Interviewer: The target is a DUF2147 domain-containing protein from Candidatus Yanofskybacteria, possibly just one domain of it: MKKEYFLKCWVGPGMFPDERSICFKDKDGNDISGFVWAGAVDEENGLVRVDICNETLDVFLVTNGGWELFMSRRVWVPKDAIVIKNKEK

The starting design is a 93-residue minibinder: MSEAQREWLLYLYEIFHVLFPKAAGDEEKLAIAEAAAAIREILQEIKPEIAADLVREALAEMRKPGAGYEDLLAFRRRLRRVARRERAREGRQ

Predicted starting complex, target first:
């Protein structure tokens, strides 16, 4: 059984058909925006698939291998911004 | 992709990042994203070196205090005119 992690985010169009823009808040409430592969995004539910790089009691350090957040590839987010799903058939 | 094409694409991404935080809400965020995508499509129809100069100039304007979504729309209108002139010259053969 494998867990998948998703970050709650605003989703909009990207510069290319296979790209989406995203926006979310980091651990300090700052707006973070960037672009990500369309296949990593669930537009209907406002989620982007992420990997967990590190964590503390209250926050996760998250990344997506293909996303381009302006000047950063990793960001700390509140744990309650993350949706955990178990992978199913 | 030519060096000029890579250059204007990077400038366009930067225009997006300059304007996006200024958006009044989700509706304006969507409008900015849609306008930027439309601008990219128009730039493909313009000679890359000309497109790079135009986007560089636009980025400088977007960094000024008070620049916002309306300036992005004005830039898109200018680009549509440039693209039409480029097409007309190429089609006169």
């Amino acid at each position: 059984m494998k867990k998948e992690y998703f970050l709650k985010c605003w989703v909009g169009p990207g510069m290319f058909p296979d790209e989406r823009s995203i926006c979310f808040k980091d651990k300090d409430g700052n707006d973070i925006s960037g672009f990500v592969w369309a296949g990593a995004v669930d537009e209907e539910n406002g989620l982007v698939r992420v990997d967990i790089c590190n964590e503390t009691l209250d926050v996760f350090l998250v990344t997506n291998g293909g996303w381009e957040l302006f000047m950063s590839r990793r960001v700390w987010v509140p744990k309650d911004a993350i949706v955990i799903k178990n992978k199913e058939k | 992709m030519s060096e000029a094409q890579r250059e204007w694409l990077l400038y366009l991404y930067e225009i997006f990042h300059v304007l996006f935080p200024k958006a009044a809400g989700d509706e304006e965020k969507l409008a900015i994203a849609e306008a930027a995508a439309a601008i990219r499509e128009i730039l493909q129809e313009i000679k890359p070196e000309i497109a790079a100069d135009l986007v560089r100039e636009a980025l400088a304007e977007m960094r000024k205090p008070g620049a916002g979504y309306e300036d992005l729309l004005a830039f898109r209108r200018r680009l549509r005119r440039v693209a039409r002139r480029e097409r007309a010259r190429e089609g006169r053969q």

Where do they meet?

Designer: Binder helix 1 lies against target strand residues including W10, E19, C23, S33 and F35, and loop residues M15, F16 and F70. Helix 2 covers target W10, P13, M15 and F16. All structures and outcomes here are computed, and none is confirmed by experiment. Each step mutates the best design so far, the template.

Interviewer: Binder A33, in helix 2, rests on target P13. Does the A33K variant show enhanced affinity over the template?

Designer: No, predicted affinity is greatly diminished. No reliable binding pose emerges, perhaps because a long, charged lysine cannot fit where a methyl group sits.

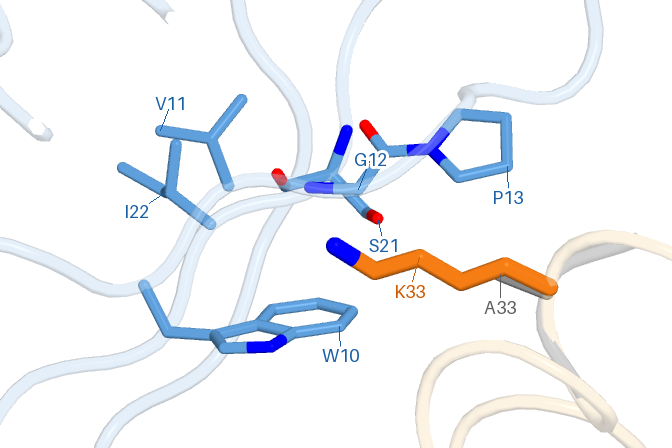
A33K overlaid on the template's pose near target W10 and P13, with the old side chain gray, the new one orange and target residues blue. Each close-up shows one of several predicted models, with close polar atoms joined by dashes; some don't hold up in repeat predictions, and the text doesn't count them.

Interviewer: In helix 1, binder Y13 touches target M15 and F35 and hydrogen-bonds to E19, while binder H17 meets target F70. Helix 2's A37 grazes target G14 and M15. True or false: Y13I/H17Y/A37W would cost some binding.

Designer: True, much of the predicted binding is lost, and the binder's placement becomes uncertain. Isoleucine cannot keep that hydrogen bond, but added bulk at the other positions could also matter.

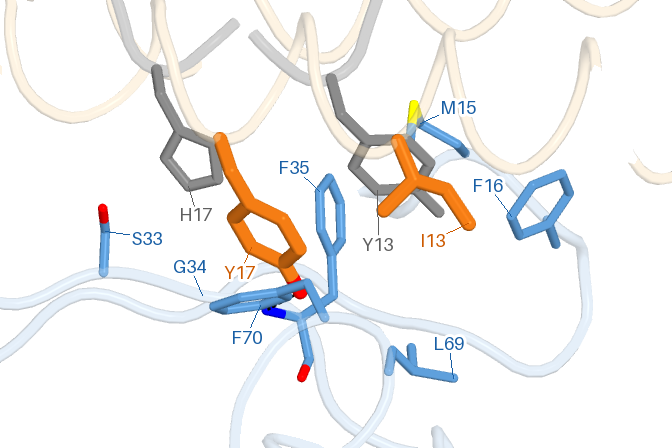
Y13I and H17Y near target M15, F35 and F70.

Interviewer: Y13F/H17W/K29E changes the same helix 1 pair, plus helix 2's K29, which lies against target W10. Does it compromise binding?

Designer: Yes, severely in the prediction, leaving no dependable pose. The missing hydroxyl, the larger ring and the reversed charge are all possible causes.

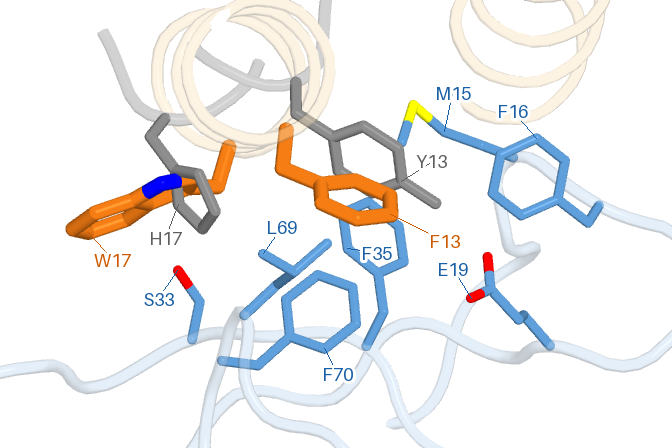
Y13F and H17W near target E19, F35 and F70.

Interviewer: Binder L9 in helix 1 contacts target F16, and binder D26 in helix 2 contacts target W10. Would you expect L9N/D26A to destabilise the complex?

Designer: Yes, it is likely to be greatly destabilised, and its arrangement is unclear. Asparagine makes a greasy contact polar and alanine shortens another, so either might loosen the fit against those rings.

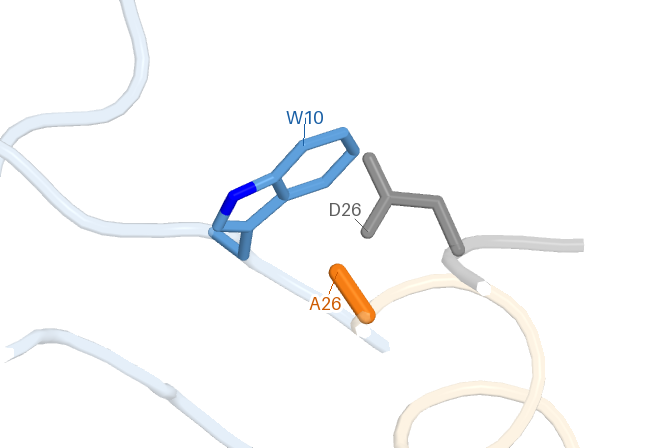
D26A beside target W10.

Interviewer: Would K29Y/A33Y, at the contacts with target W10 and P13, leave the design binding any differently?

Designer: Yes, far more weakly, as modelled. There is no trustworthy pose to inspect, but two added rings may crowd this face of helix 2.

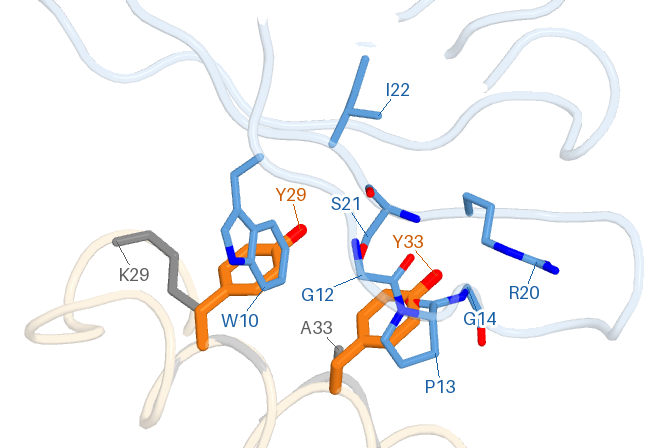
K29Y/A33Y overlaid on the template's pose near target W10, G12 and P13.

Interviewer: Does A33R, replacing the alanine against target P13, hurt binding?

Designer: Yes, it badly hurts predicted binding, and the binder finds no clear seat. As with lysine, size or buried charge could be responsible.

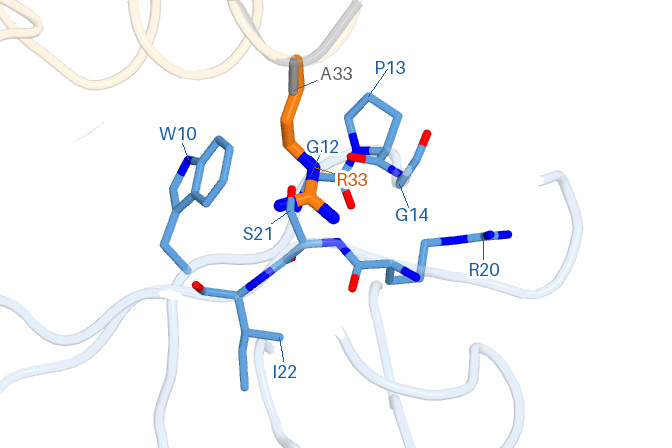
A33R overlaid on the template's pose near target P13, R20 and S21.

Interviewer: Does K29Y alone, replacing the lysine on target W10, show enhanced affinity?

Designer: No, computed affinity is sharply diminished, with no settled pose. This mutation is therefore damaging even without A33Y. A flexible lysine may lie along the tryptophan in a way a rigid ring cannot.

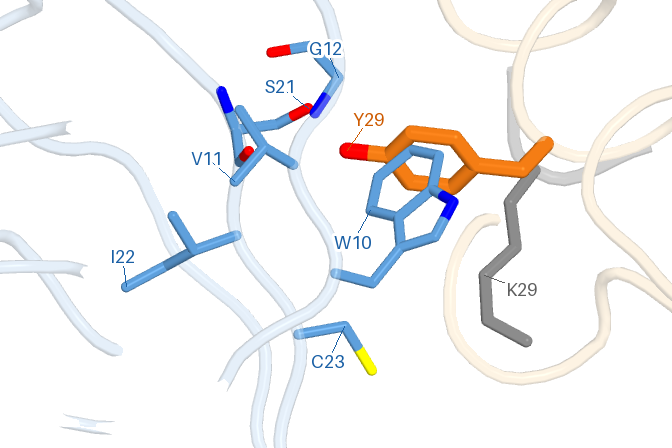
K29Y overlaid on the template's pose near target W10 and C23.

Interviewer: Binder F16 in helix 1 leans on target F35, and binder L30 in helix 2 on target P13. True or false: F16E/L30Y would cost some binding.

Designer: True, a large loss is predicted, and the new contacts are unresolved. A carboxylate probably suits the aromatic patch poorly, though the tyrosine may contribute.

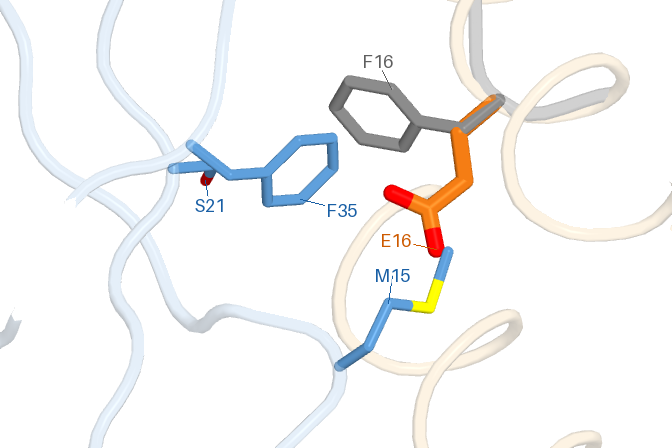
F16E overlaid on the template's pose near target M15, S21 and F35.

Interviewer: Does A33L, at the contact with target P13, compromise binding relative to the template?

Designer: Yes, modelled binding is heavily compromised, without a credible pose. Since uncharged leucine fails as lysine and arginine do, lack of room is the likeliest shared explanation.

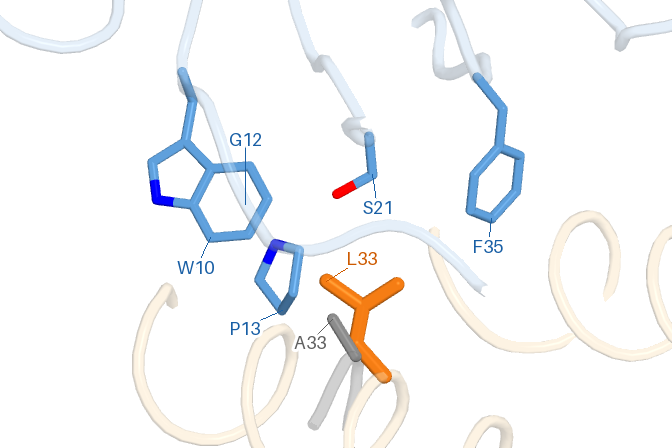
A33L near target G12, P13 and S21.

Interviewer: Binder F20 in helix 1 sits against target W10, C23 and S33. Would you expect F16H/F20S/D26A, which also alters the contacts on target F35 and W10, to destabilise the complex?

Designer: Yes, it is likely to be far less stable, with no convincing placement. Replacing both phenylalanines with polar residues plausibly removes hydrophobic packing, but the three effects cannot be separated.

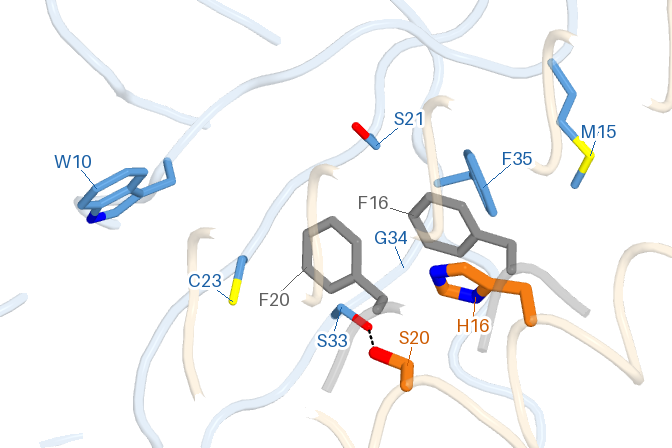
F16H and F20S near target W10, C23 and F35.

Interviewer: Y13I/H17Y/E34K changes the residues facing target E19 and F70, plus helix 2's E34, which skims target P13. Would it bind any differently?

Designer: Yes, it is expected to bind far more weakly, and its pose is uncertain. Both variants containing Y13I/H17Y fare badly, which casts suspicion on the pair without isolating it.

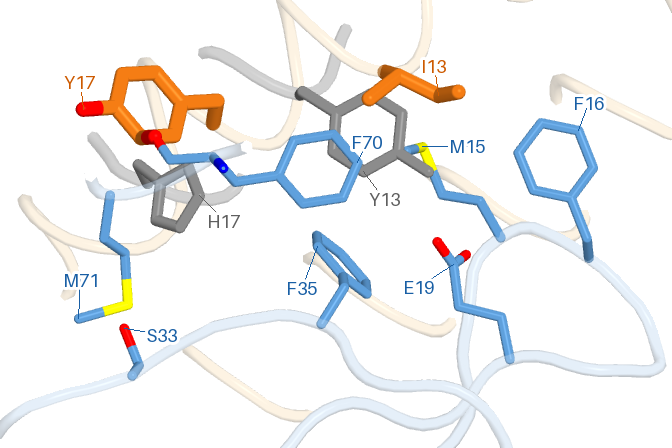
Y13I and H17Y near target E19, F70 and M71.

Interviewer: Y13R replaces the tyrosine that touches target M15 and F35 and hydrogen-bonds to E19. Does it hurt binding?

Designer: No, it helps predicted binding, and Y13R enters the template. Arginine still lies against target M15 and F35 and now forms a salt bridge with E19. Its hydrocarbon stem apparently preserves the packing while its positive tip complements the acid.

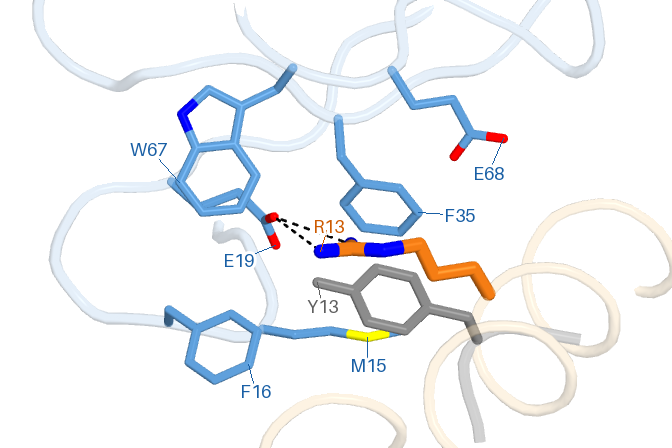
Y13R near target M15, E19, F35 and E68.

Interviewer: Binder E14 in helix 1 only brushes target M71. Does E14L show enhanced affinity over this template?

Designer: No, predicted affinity is comparable, so the template stays. The leucine finds no consistent partner. Binder H17 trades target F35 and M71 for F70, and binder F16 loses target S21, seemingly for no net benefit.

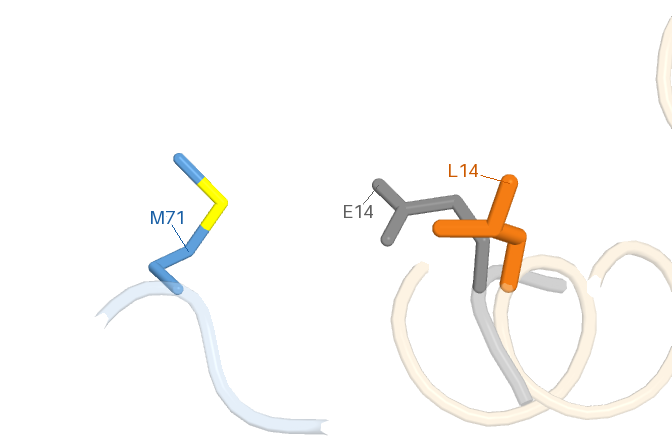
E14L beside target M71.

Interviewer: E14L/A36T pairs that mutation with one at helix 2's A36, which in this template just grazes target M15. True or false: it would cost some binding.

Designer: False; it gains predicted binding, and both mutations are carried forward. Binder T36 settles against target M15, while binder L14 and H17 meet target F70. Binder H17 loses its hydrogen bond and packing with target S33, and binder F16 loses target S21. Because E14L alone is neutral, threonine seems to matter, alone or with the leucine, perhaps by filling a small gap.

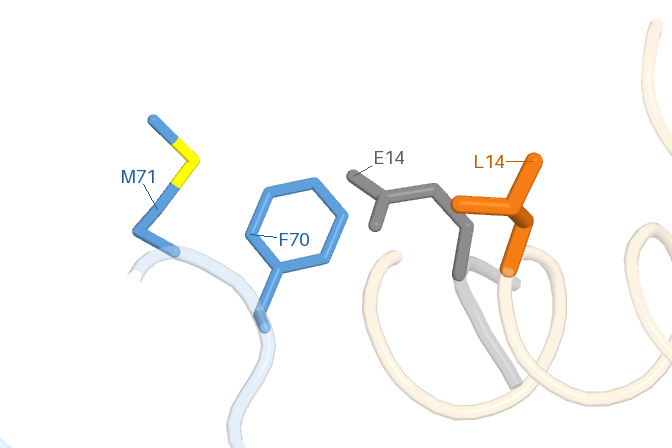
E14L near target F70 and M71.

Interviewer: Binder R13 now forms salt bridges with target E19 and E68. Helix 2's R40 lies over target M15 and F16 and hydrogen-bonds to the M15 backbone. Does R13K/R40T compromise binding?

Designer: Yes, it compromises predicted binding and is dropped. Lysine keeps the salt bridges and the packing against target M15 and F35. Threonine still touches the target loop but loses the backbone hydrogen bond. That loss is a plausible cause, although neither mutation is tested alone.

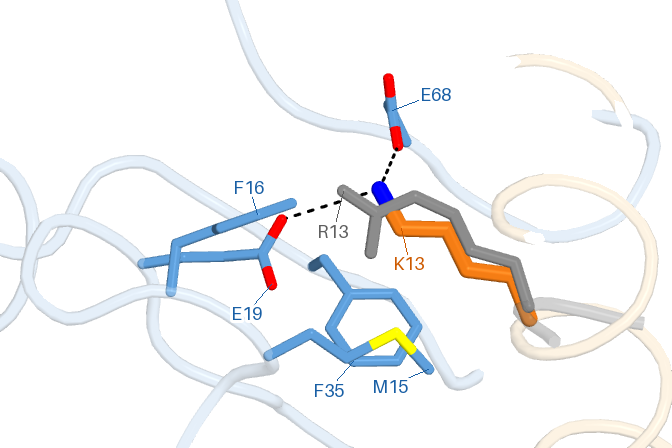
R13K near target M15, E19 and E68.

Interviewer: Binder F20 contacts target W10, C23 and S33, binder L30 contacts target P13, and binder R92 sits in a loop with no lasting target contact. Would you expect F20M/L30Q/R92P to destabilise the complex?

Designer: No, the complex is likely stabilised, and all three join the template. Binder M20 keeps target W10 and C23, while binder Q30 only skims target W10 through P13. Binder F16 regains target S21, and binder H17 recovers its packing and hydrogen bond with target S33. Flexible methionine may let helix 1 sit better, but no single mutation can take the credit.

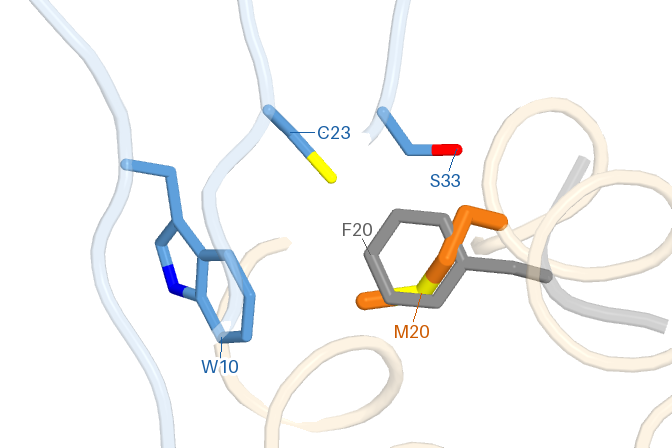
F20M near target W10, C23 and S33.

Interviewer: Helix 1's L12 rests on target M15, binder D26 meets target W10, and binder E34 lightly touches target P13. Would L12M/D26E/E34D bind any differently?

Designer: Yes, far more weakly by prediction, so the template stands. With no reliable pose, contacts cannot explain it. These mutations preserve charge and general character, which hints that exact shape matters somewhere among them.

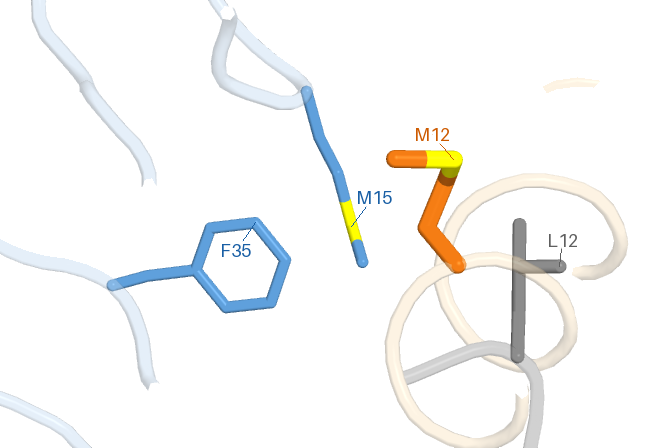
L12M near target M15 and F35.

Interviewer: Binder E45 in helix 2 and R87 in helix 4 make no persistent target contact. Does E45Y/R87F hurt binding?

Designer: No, computed binding is essentially unchanged, and the pair is not kept. Neither new ring engages the target, which probably explains the indifference.

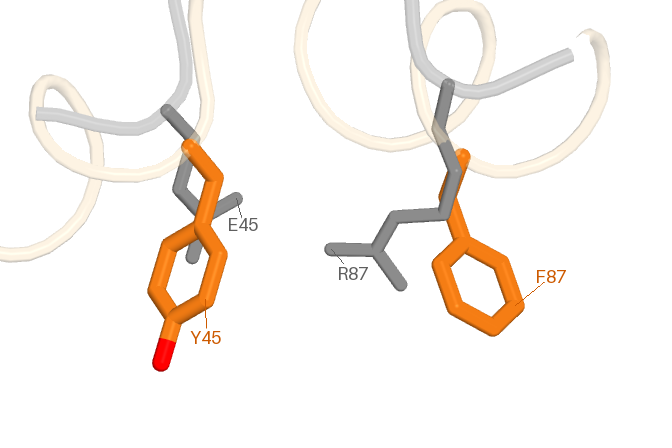
E45Y/R87F, with no target residue close enough to draw.

Interviewer: Which design comes out best overall?

Designer: The one carrying Y13R/E14L/F20M/L30Q/A36T/R92P, which has a confidently modelled interface and is predicted to bind far better than the start: MSEAQREWLLYLRLIFHVLMPKAAGDEEKQAIAEATAAIREILQEIKPEIAADLVREALAEMRKPGAGYEDLLAFRRRLRRVARRERAREGPQ

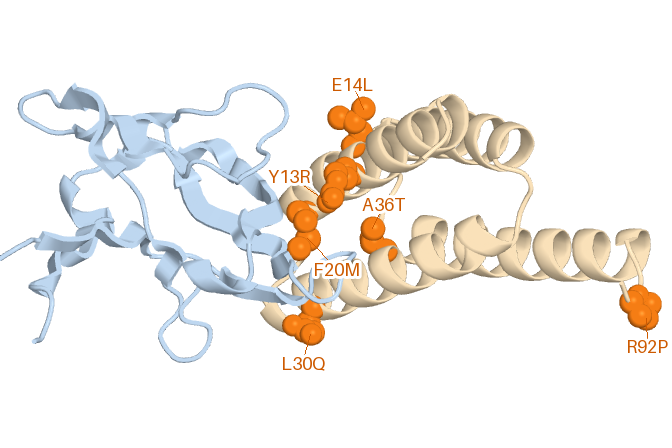
The whole final complex, with the target pale blue, the binder pale orange and side chains that differ from the start as orange spheres.

Interviewer: What does this target want from a binder?

Designer: The predictions favor a largely hydrophobic face on helix 1: binder L9 on target F16, L12 on target M15, L14 on target F70, F16 on target F35, and M20 on target W10 and C23. Polar anchors accompany it, with a long, positive R13 pairing with target E19, H17 hydrogen-bonding to target S33, and helix 2's R40 reaching the backbone of target M15.

Elsewhere on helix 2, they favor a tiny A33 against target P13, with K29 and D26 retained beside target W10. The clearest things to avoid are bulk at binder position 33 and tyrosine at 29. Polar replacements at binder positions 9, 16 and 20, shortening R40, and even conservative swaps at 12, 26 and 34 also look risky, though that evidence comes only from combined mutations.